# A nanobody at the face of an archaeal thioredoxin family protein

Let's begin with an arginine. It sits on a helix of our target, a thioredoxin family protein from Archaea, and neighbouring glutamates of our starting nanobody both pair with it. Every structure and binding effect we will look at is a computed prediction, and none should be taken as a laboratory finding.

Here is the target: MPHVIEVFTAGCPLCRSTLGMVEIGKCASCLLIERDLAKPDVRVHRLARKYGIRAAPTIVVDGKIKVEGKPDFLWMCGDDFYARLEREFPLHPSRKALDQPESDLEL

And here is the starting nanobody: QVQLQESGGGLVQAGGSLRLSCAASGSDVSDAPMGWYRQAPGKQREFVAISVEEATNSAGSVKGRFTISRDNAKNTVYLQMNSLEPEDTAVYYCNVYLDDVDYWGQGTQVTVSA

Backbone model:
Amino acid sequence: MPHVIEVFTAGCPLCRSTLGMVEIGKCASCLLIERDLAKPDVRVHRLARKYGIRAAPTIVVDGKIKVEGKPDFLWMCGDDFYARLEREFPLHPSRKALDQPESDLEL
Amino acid sequence: QVQLQESGGGLVQAGGSLRLSCAASGSDVSDAPMGWYRQAPGKQREFVAISVEEATNSAGSVKGRFTISRDNAKNTVYLQMNSLEPEDTAVYYCNVYLDDVDYWGQGTQVTVSA
């Protein structure tokens, strides 16, 4: 399935630069959607709350990858690239460190 | 759980048109990515078109001929296929990606005769 790439923007030069970089680097079949936070769009703001968007630009891929700010790497096409993004920038980072104190008990 | 039912396939002459429908049940899919794929005999399944809300994209081989659209009131996605060619002959599958799960329909046969 092609990737769905959502870029949350706020009308800034970095936002425009990020949209352009992603458009050039993505696969032709991938879908790039701008989510403009500067407009009063209820769907955009609901998604921003759902994904925890707190900076512009922020890139969300397939609802499971979140890259905050303009990436310092080129956007690419290919499964290896998206597998690395999911590993390095998961939308919901692991919470194991917060839960570890209960997993090894000295009763 | 989502169930998908494709319809609208059939036999058509080259240059003709068909409209495929995919009705979703079990959950509202208005905000979910939905798409169409196809598989010809002896080939791998290939991407045809995707829709997320009003945004769409399609494979280069069908661009300008096929249009994906949605009717959220009917929980349904469509594929309008124009200028059909014999190479478009395949089983067409509907797909939705919801809550990290891909759901697939059973497929509808499209056959384009010369």

Numbering runs sequentially along each chain and follows no antibody scheme.

That arginine is the target's Arg43. The binder's Glu53 and Glu54, in CDR2, form salt bridges with it, and Glu53 also pairs with the target's Arg35. The target's strands offer a hydrophobic patch of Val4, Leu31 and Ile33, while its loops supply Met1, Pro2, the stretch from Ala28 to Cys30, and Asp62. We compare each mutant with the best design so far, which we call the parent sequence.

## The hydrophobic patch and the Asp62 loop

Introducing P33Q into the binder increases its predicted affinity for the target. The CDR1 proline rests against the target's Val4, and so does the glutamine, so the contacts don't explain the gain. Glutamine is more flexible and can form hydrogen bonds, which may suit the edge of a hydrophobic patch. Gln33 joins the parent sequence.

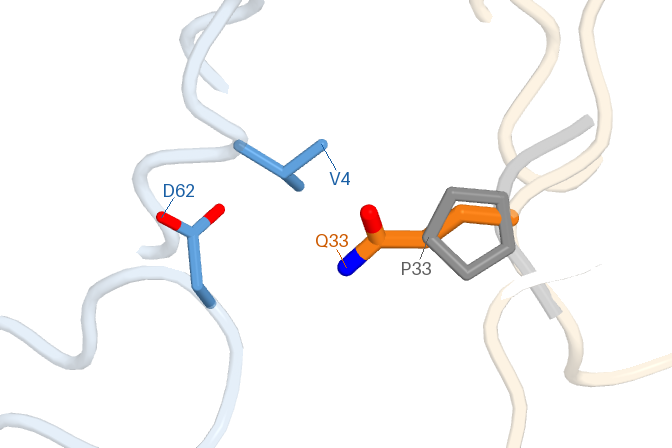
P33Q near the target's Val4 and Asp62, with the old side chain in gray, the new one in orange and target residues in blue. In every panel, a dashed line is a polar contact in that particular model; some don't hold up in repeat predictions, and the text doesn't count them.

I50D with Y97D probably impairs binding severely, the model predicts. In the parent sequence, Ile50 of CDR2 lies against the target's Leu31, while Tyr97 of CDR3 leans on the target's Asp62 and hydrogen bonds to its backbone. The mutant has no reliable bound pose. A charge against a leucine and an acid beside another acid are both plausible costs, and we cannot separate them.

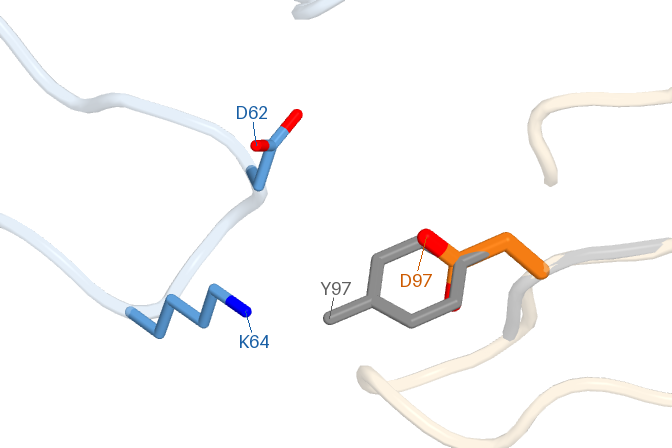
Y97D, laid onto the parent's pose, with the target's Asp62 and Lys64.

Under Q33E and Y97D together, predicted binding is impaired. The binder's Glu33 still touches the target's Val4, but Asp97 keeps no stable hold on the target. Losing the tyrosine's contacts is a likely cause, though either new acid could also be repelled by the target's Asp62.

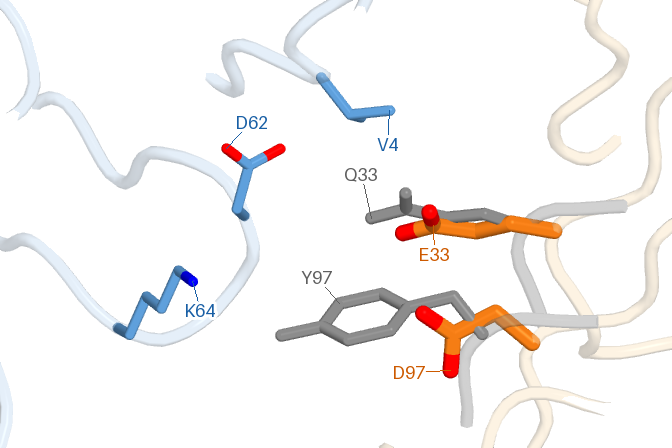
Q33E and Y97D with the target's Val4, Asp62 and Lys64.

Swapping in D100N is expected to make the nanobody a stronger binder. Both the aspartate and the asparagine at this CDR3 position only graze the target's Asp62, Gly63 and Lys64, so no new contact accounts for it. Perhaps removing a negative charge near Asp62 eases repulsion. We carry Asn100 forward.

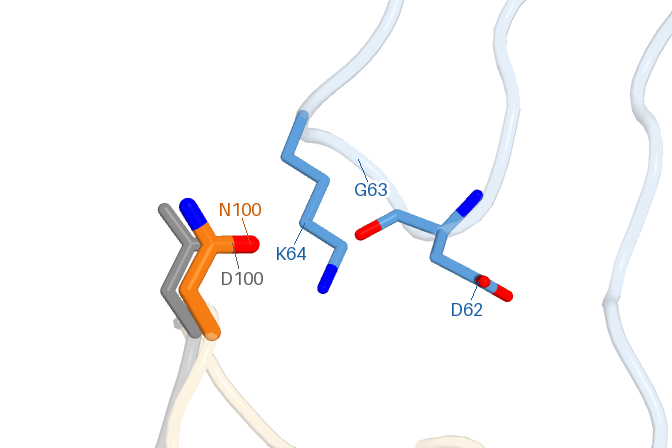
D100N beside the target's Asp62, Gly63 and Lys64.

## CDR2, from the Ala28 loop to the strands

Introducing D31E and N57D sharply decreases predicted affinity. In the parent sequence, Asp31 of CDR1 forms a salt bridge with the target's Arg46. Asn57 of CDR2 hydrogen bonds to the target's backbone at Ala28, Ser29 and Cys30, and nestles against Ser29. After the edits, the model cannot place the binder with confidence. Aspartate lacks asparagine's hydrogen bond donor, a plausible problem against backbone carbonyls, but the longer Glu31 may contribute.

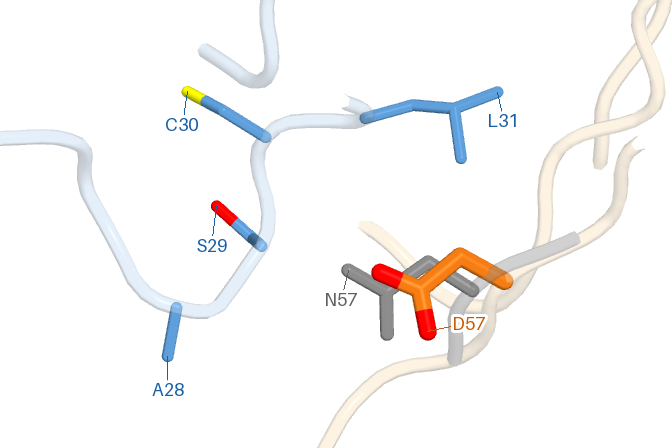
N57D with the target's Ala28, Ser29, Cys30 and Leu31.

N57G on its own is predicted to impair binding greatly. The backbone hydrogen bonds go, along with the packing on the target's Ser29, and glycine merely brushes the target's Leu31. Because this is a single edit, we can pin the loss on position 57. The asparagine's amide seems to fasten CDR2 to this loop.

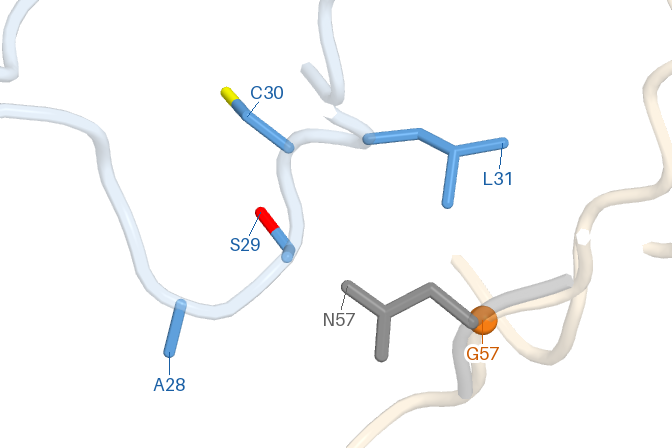
N57G with the target's Ala28, Ser29, Cys30 and Leu31.

With S30T and V52Y, modelled binding to the target is improved. Neither serine nor threonine at CDR1 position 30 makes a lasting contact. In CDR2, Val52 touches the target's Val4, Leu31 and Ile33, whereas Tyr52 lies on just Val4 and Ile33.

The neighbours adjust as well. The binder's Ile50 gains packing on the target's Pro2 and Leu31, and its Gln33 gains a hydrogen bond to Asp62, while its Ala55 lets go of the target's Ile33. The broad ring may reseat the loop on the patch, although we have not isolated it from S30T. Both edits enter the parent sequence.

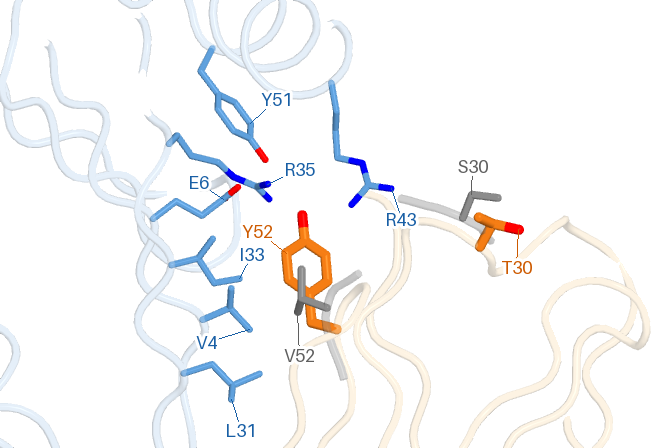
V52Y and S30T, with target residues including Val4, Leu31, Ile33 and Arg43.

Swapping in T56F and N57W leaves a far weaker binder, by prediction. The binder's Thr56 hardly reaches the target's Leu31, but Asn57 holds the loop backbone, and with both replaced no dependable pose emerges. Tryptophan cannot reproduce the small amide's bonding pattern, and the two aromatic rings may also crowd the site.

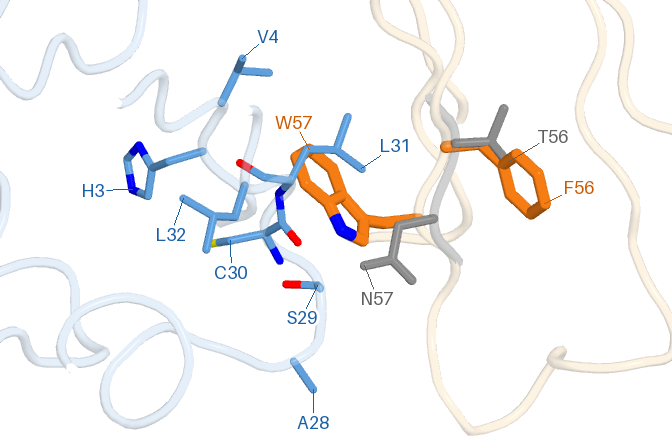
N57W and T56F, laid onto the parent's pose, with target residues including Ala28, Ser29, Cys30 and Leu31.

## Around Val4 and Pro2

Introducing Q33K and A55L leaves predicted affinity about unchanged. The binder's Lys33 stays on the target's Val4, trades glutamine's hydrogen bond to Asp62 for a salt bridge, and bonds to the backbone of Pro2. Leu55 in CDR2 extends alanine's contact with the target's Leu31 to Ile33. Meanwhile, the binder's Asn57 loses its bond to the Cys30 backbone. Gains and losses may cancel, and we keep the parent sequence.

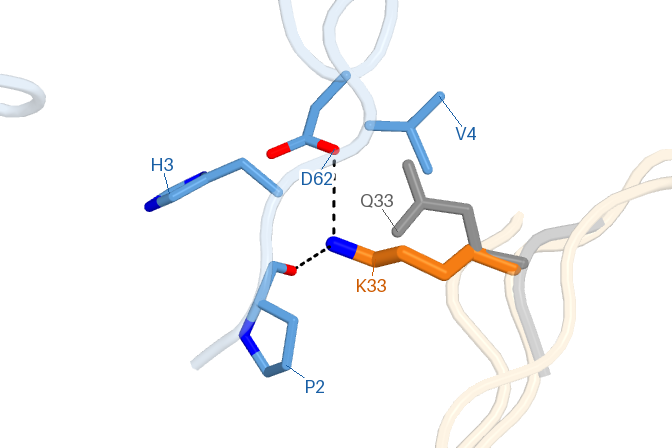
Q33K with the target's Pro2, His3, Val4 and Asp62.

Q33S with N100Y probably impairs binding, according to the model. The binder's short Ser33 scarcely reaches the target's Val4 and gives up the bond to Asp62. Tyr100, in contrast, settles on the target's Gly63 and Lys64 and bonds to the Gly63 backbone, and the binder's Asp31 regains its salt bridge with Arg46. Notice that new contacts need not mean a better design. The lost reach at position 33 may outweigh them, or the tyrosine may carry its own cost.

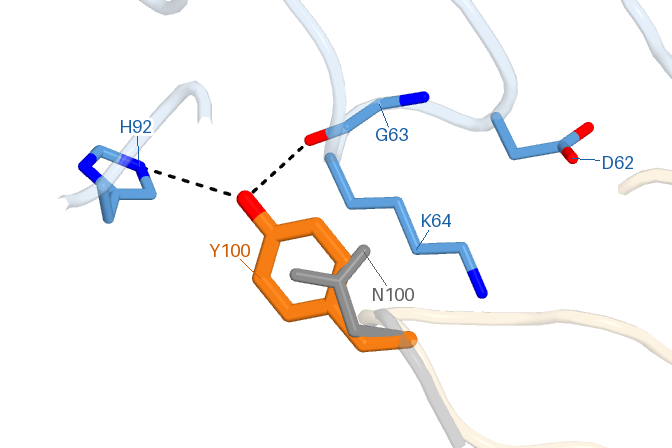
N100Y with the target's Asp62, Gly63, Lys64 and His92.

Under I50T plus Y52I, predicted binding is badly impaired. In the parent sequence, these CDR2 residues together cover the target's Pro2, Val4, Leu31 and Ile33. The mutant yields no trustworthy pose. Shrinking both side chains, and making one polar, probably leaves the patch poorly filled.

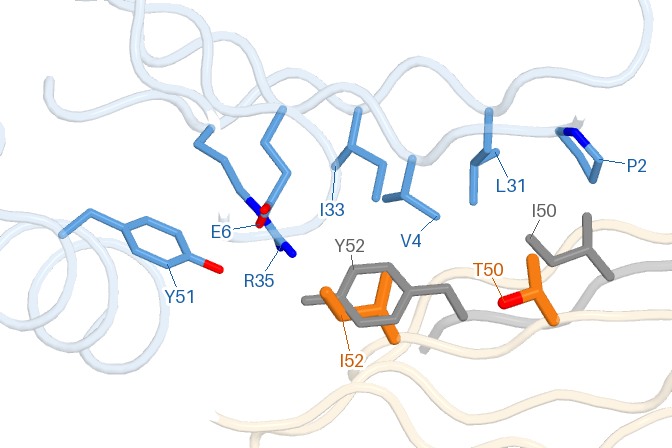
Y52I and I50T, with target residues including Pro2, Val4, Leu31 and Ile33.

Swapping in I50V and N57T is expected to weaken the binder. Val50, one carbon smaller, only skims the target's Pro2 and Leu31, and the binder's framework Tyr37 also slips off Pro2. Thr57 packs against the target's Ser29 and Leu31 but keeps backbone bonding only at Ser29. A new salt bridge from the binder's Asp99 to the target's Lys50 apparently cannot make up for these two imperfect substitutes.

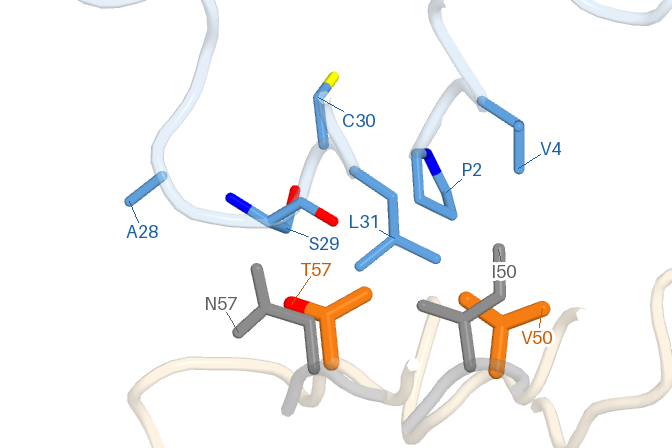
N57T and I50V, with target residues including Pro2, Ala28, Ser29, Cys30 and Leu31.

## Asp62, Arg43 and the strands between

Introducing Y97K greatly decreases predicted affinity. We might expect a lysine to pair with the target's Asp62, but it finds no steady partner. The tyrosine's packing and backbone bond vanish, and so does the bond from the binder's Gln33 to Asp62. This single edit suggests that the ring's fit matters more here than an opposite charge.

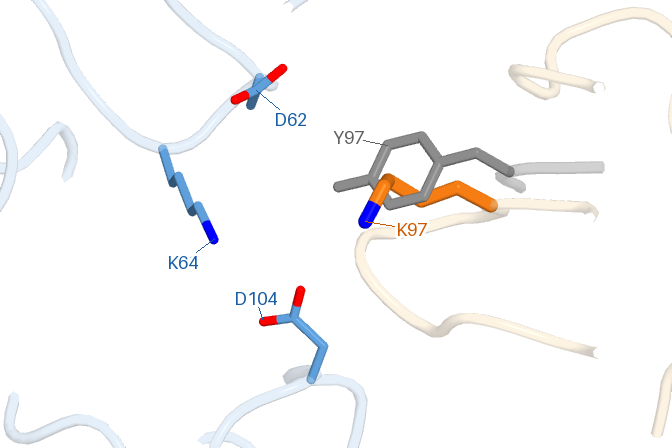
Y97K with the target's Asp62, Lys64 and Asp104.

Y52I with E54F is predicted to impair binding severely. The binder's Ile52 keeps the target's Val4 but loses Ile33, and Phe54 abandons the salt bridge with Arg43 without finding anything else. Elsewhere, the binder's Gln33 releases Asp62 and its Ile50 releases Pro2. New salt bridges, from the binder's Asp31 to Arg43 and Asp99 to Lys50, hint at a shifted pose, and either edit could be responsible.

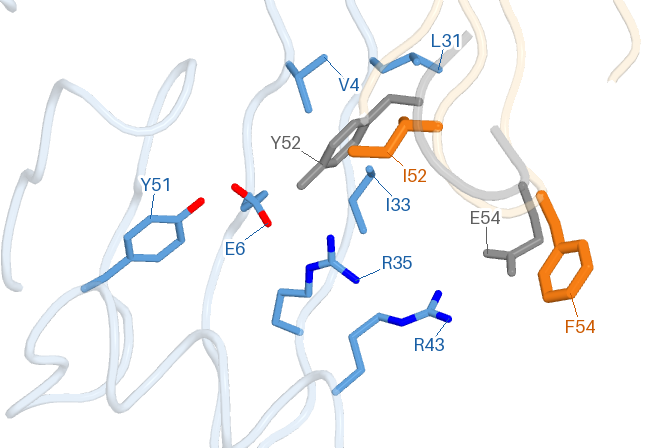
Y52I and E54F, with target residues including Val4, Ile33, Arg35 and Arg43.

With Y52W alone, modelled binding is greatly impaired. Where tyrosine lies on the target's Val4 and Ile33, tryptophan gives no credible complex. Since both valine and tyrosine are accommodated here, the wider double ring may simply be too large or the wrong shape.

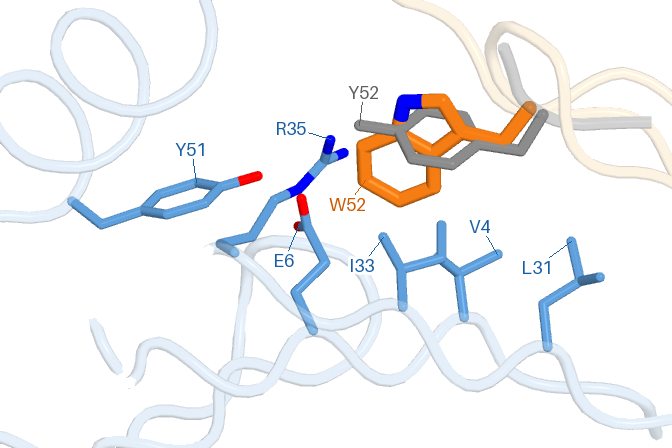
Y52W, with target residues including Val4, Glu6, Leu31 and Ile33.

Swapping in I50T and E54F leaves a much weaker binder in the prediction. The binder's Thr50 still meets the target's Pro2 and Leu31, but Phe54 again has no stable contact in place of the Arg43 salt bridge. The binder also loses Gln33's bond to Asp62 and Tyr37's packing on Met1. Losing the charge pair is a reasonable suspect, though a polar threonine on a hydrophobic surface may cost something too.

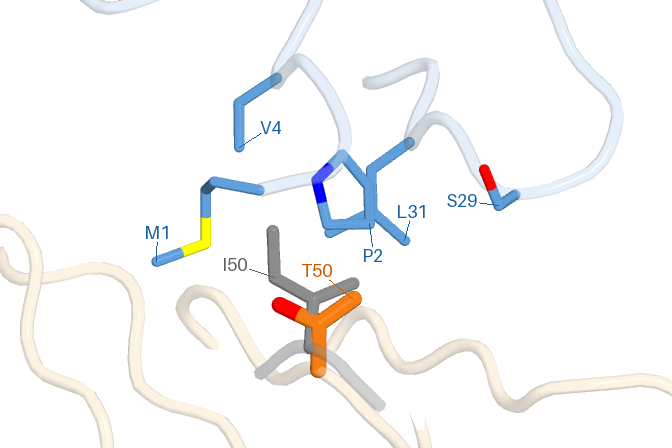
I50T with the target's Met1, Pro2, Val4, Ser29 and Leu31.

## CDR3 and the surroundings of Leu31

Introducing Y97R and N100G sharply lowers predicted affinity. The binder's Arg97 does pack on the target's Asp62 and form a salt bridge with it, but it loses the backbone bond and brings its charge close to the target's Lys64. Gly100, like asparagine, makes only glancing contact, and the binder's Trp104 picks up the target's Met1. A loop bearing both charges may suit neutral tyrosine better, although the glycine could also loosen CDR3.

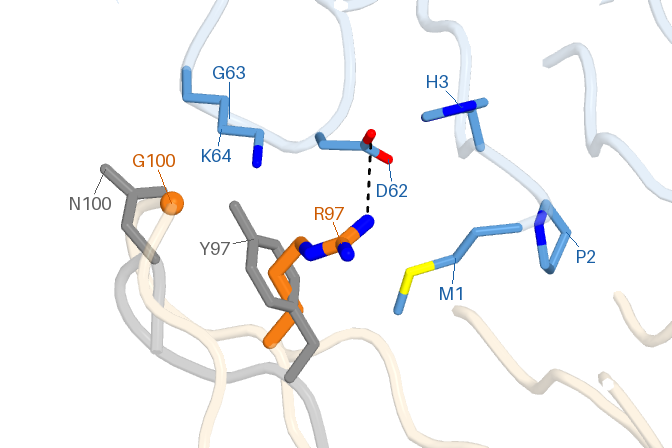
Y97R and N100G, with target residues including Met1, Asp62, Gly63 and Lys64.

T56V probably makes no real difference to binding, the model says. Threonine and valine have similar shapes, and each only grazes the target's Leu31, so this CDR2 hydroxyl seems to matter little. The parent sequence keeps Thr56.

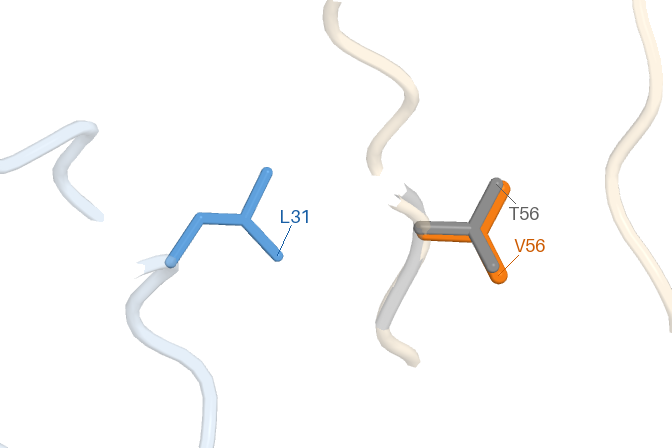
T56V beside the target's Leu31.

Under Y52V and Y97G, predicted binding is severely impaired. The binder's Val52 returns to the target's Val4, Leu31 and Ile33, and Ala55 regains the target's Ile33. But Gly97 has no hold on the target, and the bond from Gln33 to Asp62 and the packing of Ile50 on Pro2 both disappear. Valine served in earlier parents, so the missing Tyr97 probably accounts for much of the drop.

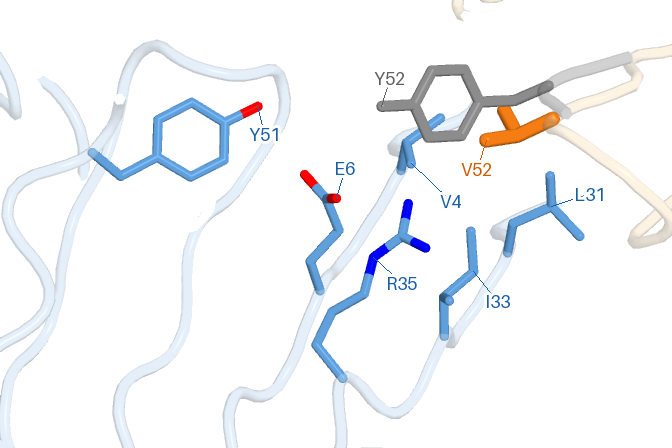
Y52V, with target residues including Val4, Leu31 and Ile33.

## The whole interface

The best design overall carries S30T, P33Q, V52Y and D100N. It is predicted to bind far better than the starting nanobody, and its interface is modelled with confidence.

Here is its sequence: QVQLQESGGGLVQAGGSLRLSCAASGSDVTDAQMGWYRQAPGKQREFVAISYEEATNSAGSVKGRFTISRDNAKNTVYLQMNSLEPEDTAVYYCNVYLDNVDYWGQGTQVTVSA

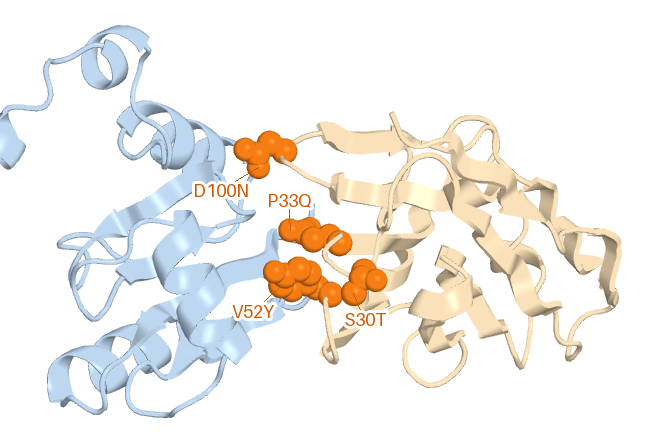
The whole final complex, with the target in pale blue, the binder in pale orange and the side chains that differ from the start as orange spheres.

So what does this target want? The predictions favor well-fitted hydrophobic cover over its N-terminus and strands. That means the binder's Ile50 on Pro2 and Leu31, and Tyr52 on Val4 and Ile33, supported by Ala55 and the framework residues Tyr37 and Phe47. Mutants with smaller or more polar residues at position 50 all fare worse, always alongside other edits, and tryptophan at 52 is one to avoid.

Around that core, the predictions favor specific polar partners. The clearest are the binder's Asn57, whose amide grips the backbone from Ala28 to Cys30, and Tyr97, whose neutral ring lies on Asp62. No replacement tried at either position matches them. Binder position 33 seems to suit a long polar side chain that reaches both Val4 and Asp62, and position 100 does better with asparagine than aspartate. Glu53 and Glu54 supply the negative charge facing the target's arginines, although Glu53 is never varied and Glu54 never alone.

Finally, the predictions argue against adding acids near Asp62, and against trading a snug, hydrogen-bonded side chain for the promise of a salt bridge.